# Designing a minibinder against a Bacillales RNA polymerase sigma subunit

The binder covers an exposed β-strand of its target, an RNA polymerase sigma subunit from Bacillales, together with the neighbouring loops, a helical patch and the end of the chain. The target sequence used here may be a single domain of that protein.

Target sequence: MDVIRFTLTPAEEVIYQKFLQDLDEQHLKGLNPVSISKLYVQAQLDKRYNAVYALYTDREGYVQWTKEDDERIPESDRGTIINTLTTYNNIDSGNFIPDGDHNGYIEYEASQNADAKSGFKMVKDEDGIWNVSFMPIQ

Starting binder, 69 residues: PKVTVQVFQDGYYFVKADGRVVLYAGPRPEEFKGLDPEVRKRAVEILRDMLPDLPPRLRRRVEKMLREL

In silico complex, binder last:
Amino acid sequence: MDVIRFTLTPAEEVIYQKFLQDLDEQHLKGLNPVSISKLYVQAQLDKRYNAVYALYTDREGYVQWTKEDDERIPESDRGTIINTLTTYNNIDSGNFIPDGDHNGYIEYEASQNADAKSGFKMVKDEDGIWNVSFMPIQ
Amino acid sequence: PKVTVQVFQDGYYFVKADGRVVLYAGPRPEEFKGLDPEVRKRAVEILRDMLPDLPPRLRRRVEKMLREL
Repeated sequence: MDVIRFTLTPAEEVIYQKFLQDLDEQHLKGLNPVSISKLYVQAQLDKRYNAVYALYTDREGYVQWTKEDDERIPESDRGTIINTLTTYNNIDSGNFIPDGDHNGYIEYEASQNADAKSGFKMVKDEDGIWNVSFMPIQ
Repeated sequence: PKVTVQVFQDGYYFVKADGRVVLYAGPRPEEFKGLDPEVRKRAVEILRDMLPDLPPRLRRRVEKMLREL
């Protein structure tokens, strides 16, 4: 079974490492939505769950659970490396589709079926920084 | 009609027929029952093909939905 691995660009890697140090979203300013999604997936693969949570939107009305709730999620509920690579397969080649002023999603083809698409919802904050929408079913 | 399905990682999905969204919903069988039968049949086939690519909890919910259809 061939699983596609994500590779951050050198620029994304620098930003990722700075973000991991202090979780300051200002490091993410200027990144397009696909780049943000790659950092989210990489943080999941690295099991850096505080960084994963920091990438979720804090926009009023979109927050689904608190940081404290997130910290209580057991490892067994966070998915395996293989599951993460499968779920987000080809997201780095995805197409961002805006949906209003501060919403949108990445359309990507994780499946081999051309009639099947996956979506990754994004929410922009007031500083113009793209965040990840909460995914409560995962 | 040409049918596509897009599944979002939060559990919502589009069903499109001939490029037009005909359903935007979560994975519930009642919402699927309102689709044109030909569109529903094709959408179910596409969802089954997608199952290995879904996050584990979402996959289980879609599997349950498909069994109830």

All structures and binding effects described here come from computation, and none is an experimental result.

In the starting model, the binder's first strand pairs with the target's strand through backbone hydrogen bonds to Asp115, Lys117 and Gly119. The binder's second helix rests on target Asp115 and Ala116, and its third helix reaches target Asp77 and Ile137. Each round edits the baseline, meaning the best design so far, and is compared with it.

## Round 1: D10N

Should D10N be adopted, the target is predicted to be held more weakly. Binder Asp10, in the loop after the first strand, lies against target Lys121 and forms a salt bridge with it. Asparagine has a similar shape but no charge, and it only grazes Lys121 and the target stretch from Ser133 to Pro136.

The missing charge pair is the likely cause, although the binder's Lys2 also loses its salt bridge to target Asp115 and its Arg61 leaves target Ile137. The starting design remains the baseline.

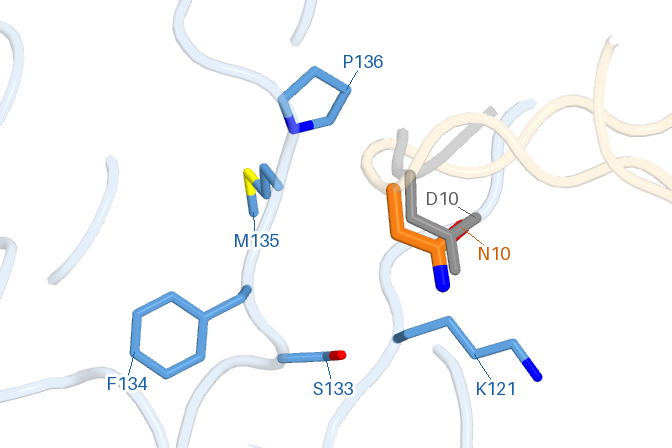
D10N, with the old side chain in gray, the new one in orange, and target Lys121 and Ser133 to Pro136 in blue. Each close-up shows one of several predicted models, with close polar atoms joined by dashes; some don't hold up in repeat predictions, and the text doesn't count them.

## Round 2: D53Y

Introduced into the binder, D53Y improves the predicted affinity. Asp53, in the loop between the binder's second and third helices, touches target Ala110 and Ser111 and hydrogen-bonds to the serine. Tyrosine gives up that bond but stays against both residues and extends to target Thr86.

A neutral side chain that spans these uncharged residues plausibly suits them better than a carboxylate, which is costly to take out of water. The gain comes despite lost contacts elsewhere with target Glu107 and Ile137. D53Y enters the baseline.

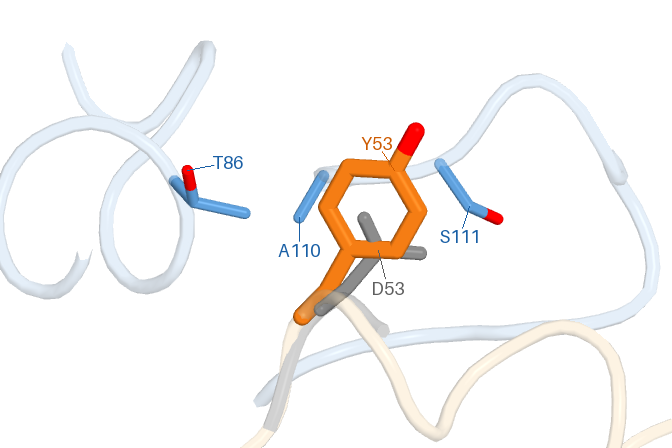
D53Y beside target Thr86, Ala110 and Ser111.

## Round 3: P55M

The P55M variant's modelled grip on the target is tighter than before. Binder Pro55, just ahead of the third helix, rests on target Thr87. Methionine keeps that contact and adds target Asn83, which suggests that its long, flexible side chain covers more of the helical patch than the compact proline ring can. The baseline now carries D53Y and P55M.

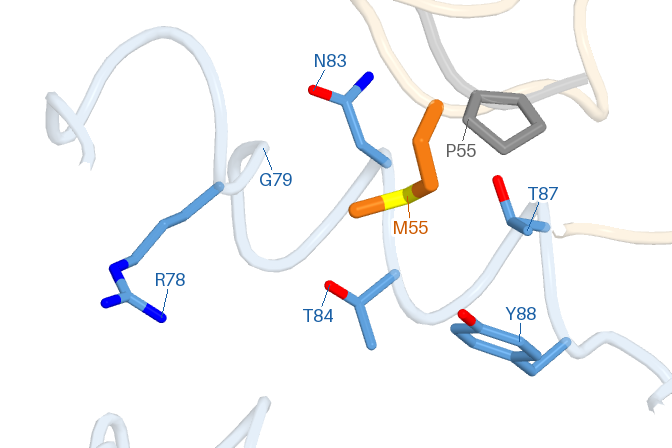
P55M with target Arg78, Gly79, Asn83, Thr84, Thr87 and Tyr88.

## Round 4: P56Y

With P56Y in place, the binder is expected to hold the target more weakly. Pro56 begins the binder's third helix and sits against target Gly79, whereas tyrosine merely brushes target Ser76. Binder Met55 also comes away from target Thr87, and binder Gln9 trades its hydrogen bond to target Tyr108 for contacts with Phe120 and Lys121.

Proline is well suited to the start of a helix, and a bulky ring probably fits this close approach less well. Pro56 stays.

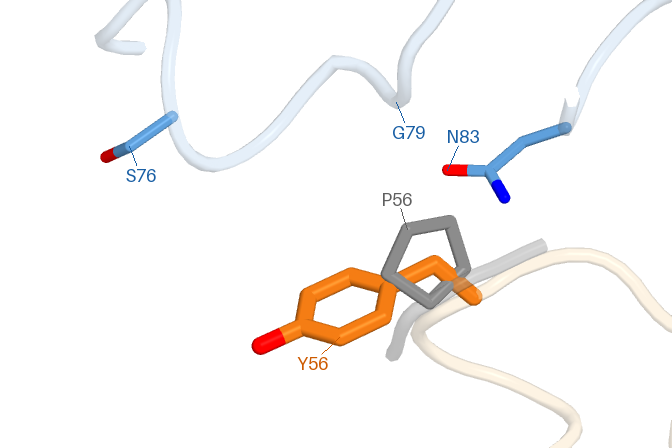
P56Y near target Ser76, Gly79 and Asn83.

## Round 5: V7L

V7L leaves the computed affinity essentially conserved. Binder Val7, in the first strand, makes backbone hydrogen bonds with target Lys117 and Gly119, and leucine makes the same ones. A few neighbouring contacts rearrange, but this position works through its main chain, which may explain why a slightly larger side chain matters little. The baseline keeps Val7.

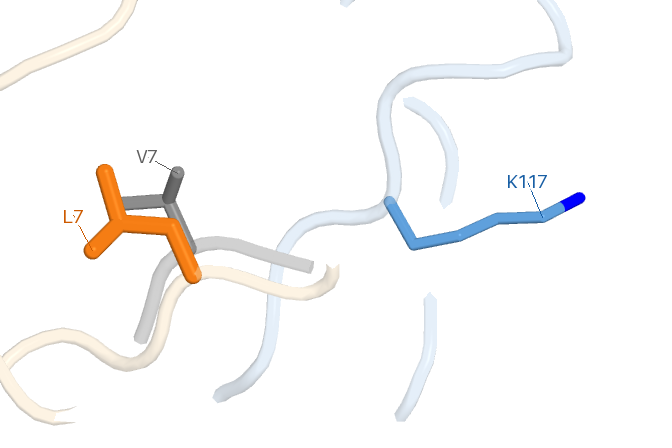
V7L next to target Lys117.

## Round 6: T4H and Y53S

The variant combining T4H and Y53S has a looser predicted grip than the baseline. In the binder's first strand, His4 leans on target Asp115 just as Thr4 does. At binder position 53, tyrosine touches target Thr86, Ala110 and Ser111 and has a backbone hydrogen bond to Thr87, while serine retains only Ala110.

The smaller footprint makes Y53S the more obvious suspect, but the two edits are not tested separately. Neither is kept.

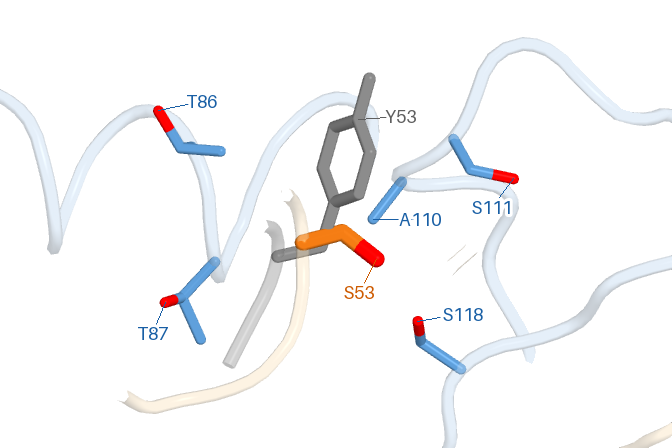
Y53S with target Thr86, Thr87, Ala110, Ser111 and Ser118.

## Round 7: D10N

Should D10N be made in the current baseline, the predicted hold on the target again weakens. Here binder Asp10 touches target Met135 as well as forming its salt bridge with Lys121. Asn10 remains against the lysine but loses both the bridge and Met135. The same outcome in two backgrounds strengthens the inference that the negative charge matters, and Asp10 is retained.

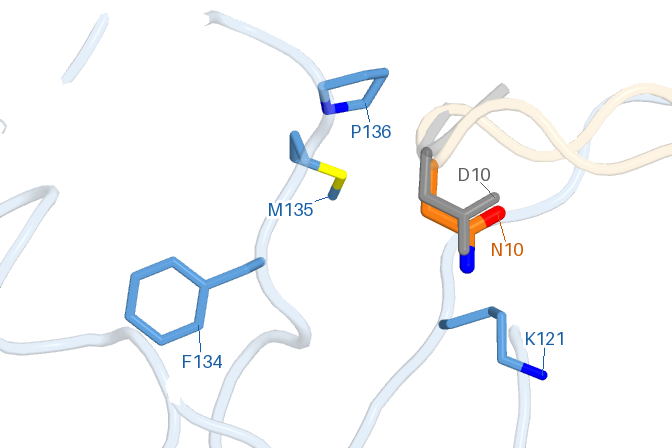
D10N with target Lys121, Phe134, Met135 and Pro136.

## Round 8: R28K

Introduced into the binder, R28K compromises the modelled affinity. Neither arginine nor lysine makes a lasting contact with the target from this loop position, and both are positively charged. Binder Asp10 does slip off target Met135, but the contacts offer no clear explanation. The baseline is unchanged.

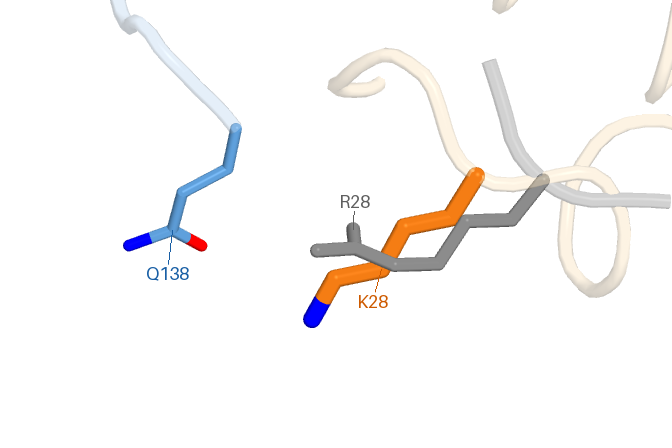
R28K and target Gln138.

## Round 9: V3K

The V3K variant's grip is computed to be looser than before. Binder position 3, early in the first strand, only skims target Asp115 with either side chain, so the contacts do not account for the result. Valine favors strand conformations more than lysine does, and one possibility is that it steadies the binder's own fold. Val3 stays.

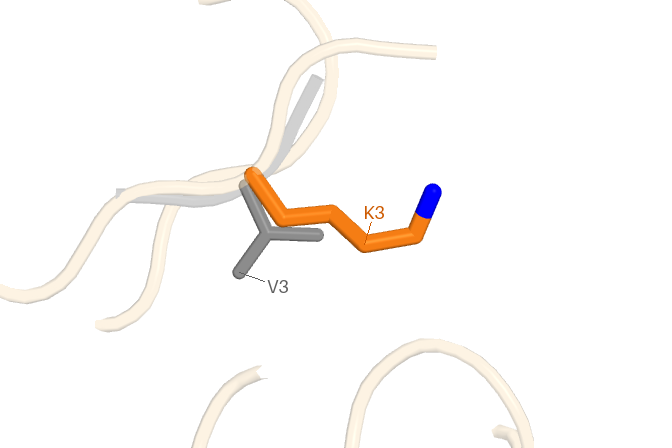
V3K, with no target residue close enough to be drawn.

## Round 10: F8E

Should F8E be adopted, the target is predicted to be held far more weakly. Phe8, in the binder's first strand, lies across target Tyr105, Gly119 and Lys121. Glutamate keeps the last two but loses Tyr105. Binder Gln6 also loses its hydrogen bond to the backbone of target Ser118, and packing against target Met135 and Asp77 is reduced.

Glycine has no side chain, so it leaves a hollow on a sheet that an aromatic ring can cover. A carboxylate appears to be a poor substitute, even beside a lysine. The edit is dropped.

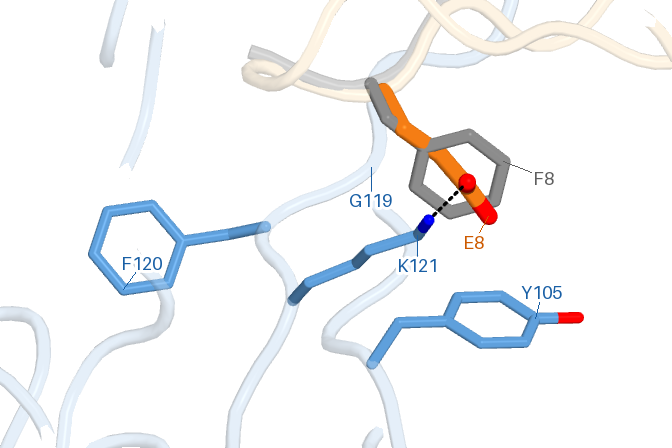
F8E over target Tyr105, Gly119, Phe120 and Lys121.

## Round 11: F8V

F8V gives a predicted affinity that is severely compromised. Of the three target residues under the phenylalanine, valine reaches only Gly119. Target Lys121 also loses its packing with binder Asp10 and its hydrogen bond with binder Tyr24, and a new contact between binder Gln6 and target Tyr105 does not compensate.

Valine is hydrophobic and favors strands, so both substitutions together suggest that this site needs the reach and flat face of a ring. Phe8 is retained.

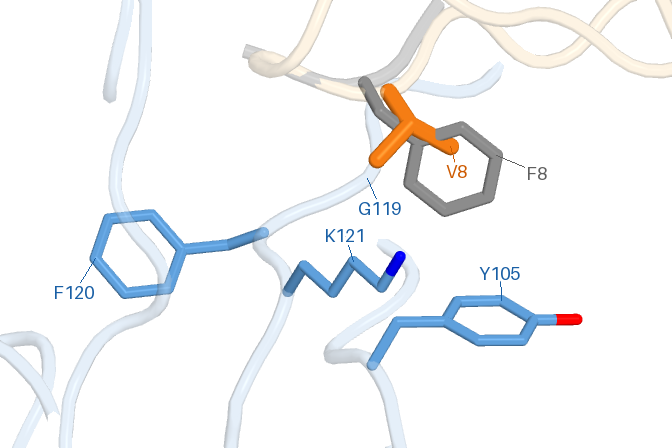
F8V over target Tyr105, Gly119, Phe120 and Lys121.

## Round 12: Y13I

The Y13I variant grips the target more tightly in the model. Position 13 lies in the binder's second strand, and neither residue touches the target consistently, leaving the gain unexplained by contacts. The β-branched isoleucine might support the binder's sheet, though that is conjecture. Y13I joins D53Y and P55M in the baseline.

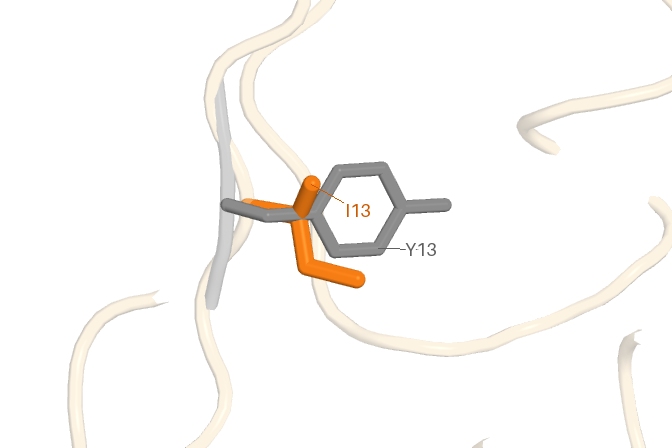
Y13I, with no target residue near enough to be shown.

## Round 13: Y53H

With Y53H, the target is expected to be held about equally tightly. Like the binder's tyrosine, histidine lies against target Thr86, Ala110 and Ser111, and it adds a hydrogen bond to the Thr86 backbone. Some packing on target Ile137 and Gln138 disappears elsewhere. The smaller ring seems sufficient for this patch, but it brings no advantage and Tyr53 stays.

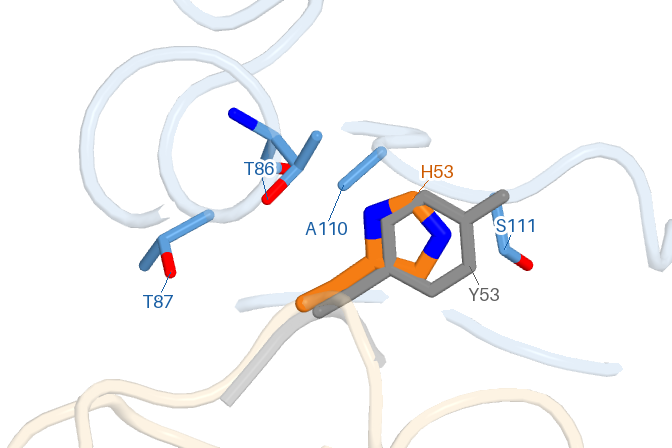
Y53H beside target Thr86, Thr87, Ala110 and Ser111.

## Round 14: Q6L

Introduced into the binder's first strand, Q6L roughly conserves the predicted affinity. Gln6 contacts target Lys117 and Ser118 and hydrogen-bonds to the Ser118 backbone. Leucine cannot make that bond, but it keeps both neighbours and adds target Tyr105 and Glu107. The extra packing may offset the lost bond and the reduced contact with target Ile137 and Asp77. The baseline keeps Gln6.

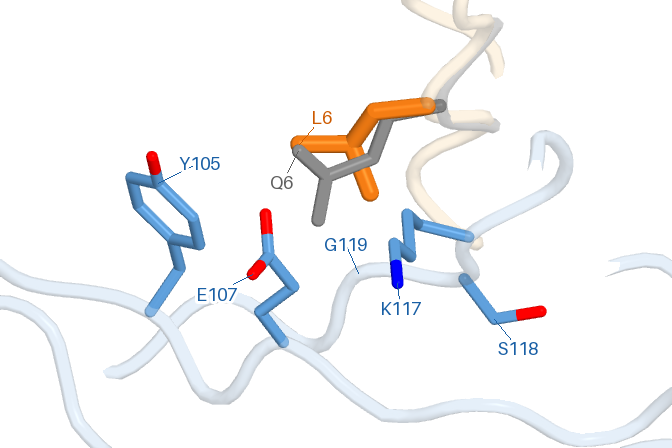
Q6L among target Tyr105, Glu107, Lys117, Ser118 and Gly119.

## Round 15: V5M and R59I

The modelled grip of the variant with V5M and R59I is not appreciably tighter or looser than before. In the binder's first strand, Met5 preserves valine's backbone hydrogen bonds to target Asp115 and Lys117. In its third helix, Arg59 hardly reaches target Asn83, and Ile59 has no regular partner.

Target Gln138 shifts from binder Met55 and Arg57 to Asp10 and Tyr12. Both edits may be neutral, or their effects may cancel. Neither is carried forward.

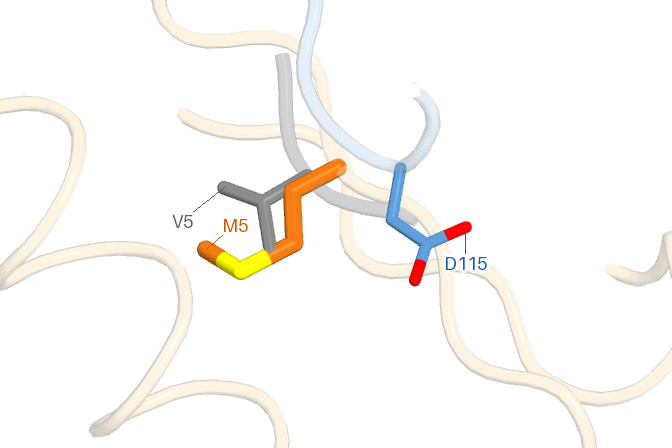
V5M next to target Asp115.

## Round 16: Y53N

Should Y53N be adopted, the predicted hold on the target stays about the same. Asparagine gives up tyrosine's packing on target Thr86 but hydrogen-bonds to the backbones of Thr86 and Ala110, while still touching Ala110 and Ser111.

A ring therefore seems unnecessary at binder position 53. Asparagine is close in size to the original aspartate, so the gain in round 2 may owe more to removing the charge and engaging Thr86 than to bulk. Tyr53 remains.

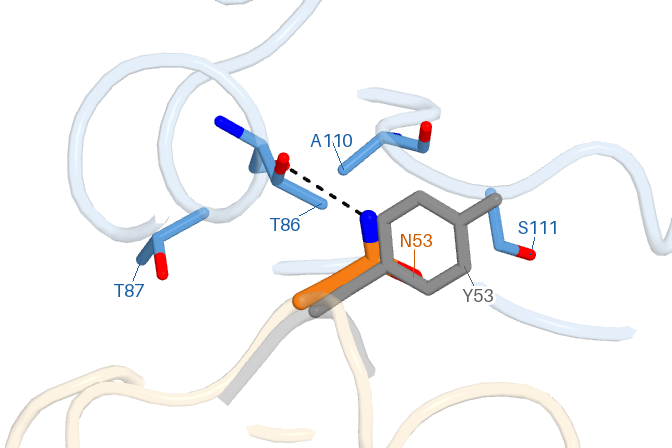
Y53N beside target Thr86, Thr87, Ala110 and Ser111.

## Round 17: K2H and F14E

Introduced together, K2H and F14E give an improved computed affinity. Near the binder's N-terminus, the salt bridge from Lys2 to target Asp115 becomes a hydrogen bond from His2. In the second strand, Phe14 only grazes target Tyr105, and Glu14 makes no persistent contact. Binder Gln9 also leaves target Met135.

These changes do not explain the gain, and neither edit can be credited alone. Both enter the baseline.

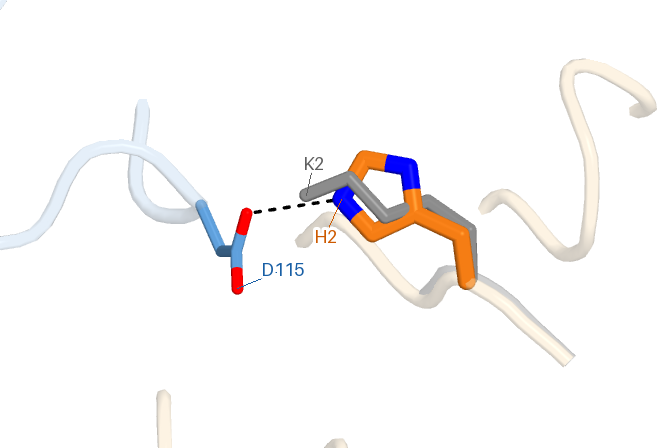
K2H next to target Asp115.

## The resulting design

The best design overall carries K2H, Y13I, F14E, D53Y and P55M. It is predicted to bind far better than the starting design, and its interface is modelled with confidence.

Final sequence: PHVTVQVFQDGYIEVKADGRVVLYAGPRPEEFKGLDPEVRKRAVEILRDMLPYLMPRLRRRVEKMLREL

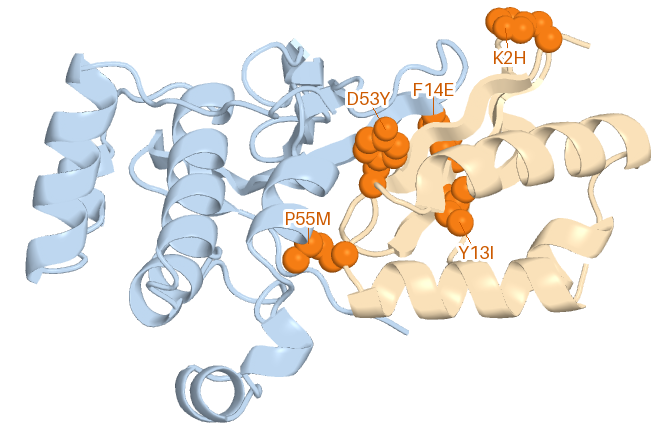
The whole final complex, with the target in pale blue, the binder in pale orange and the side chains that differ from the start as orange spheres.

## What this target wants from a binder

The predictions favor a binder strand whose positions 5, 7 and 9 pair with the backbone of target Asp115, Lys117 and Gly119. Leucine is tolerated at 7, as is methionine at 5 in a paired edit, and position 6 accepts glutamine or leucine. The clearest side-chain preferences are an aromatic ring at binder position 8, covering target Tyr105, Gly119 and Lys121, and a negative charge at position 10 to meet Lys121.

Toward the helical patch, the models favor a neutral residue at binder position 53 that links target Thr86 to Ala110 and Ser111, with tyrosine, histidine and asparagine about equal. They prefer methionine to proline at 55, against target Asn83 and Thr87, and a compact proline at 56, against target Gly79. Binder Ile13 and the combination of His2 and Glu14 are also favored, for reasons the contacts do not reveal.

Above all, the predictions argue against a small or charged residue at binder position 8. They also disfavor neutralizing Asp10, placing a bulky ring at 56, combining His4 with Ser53, and putting lysine at 3 or 28, even though those last two positions make little contact with the target.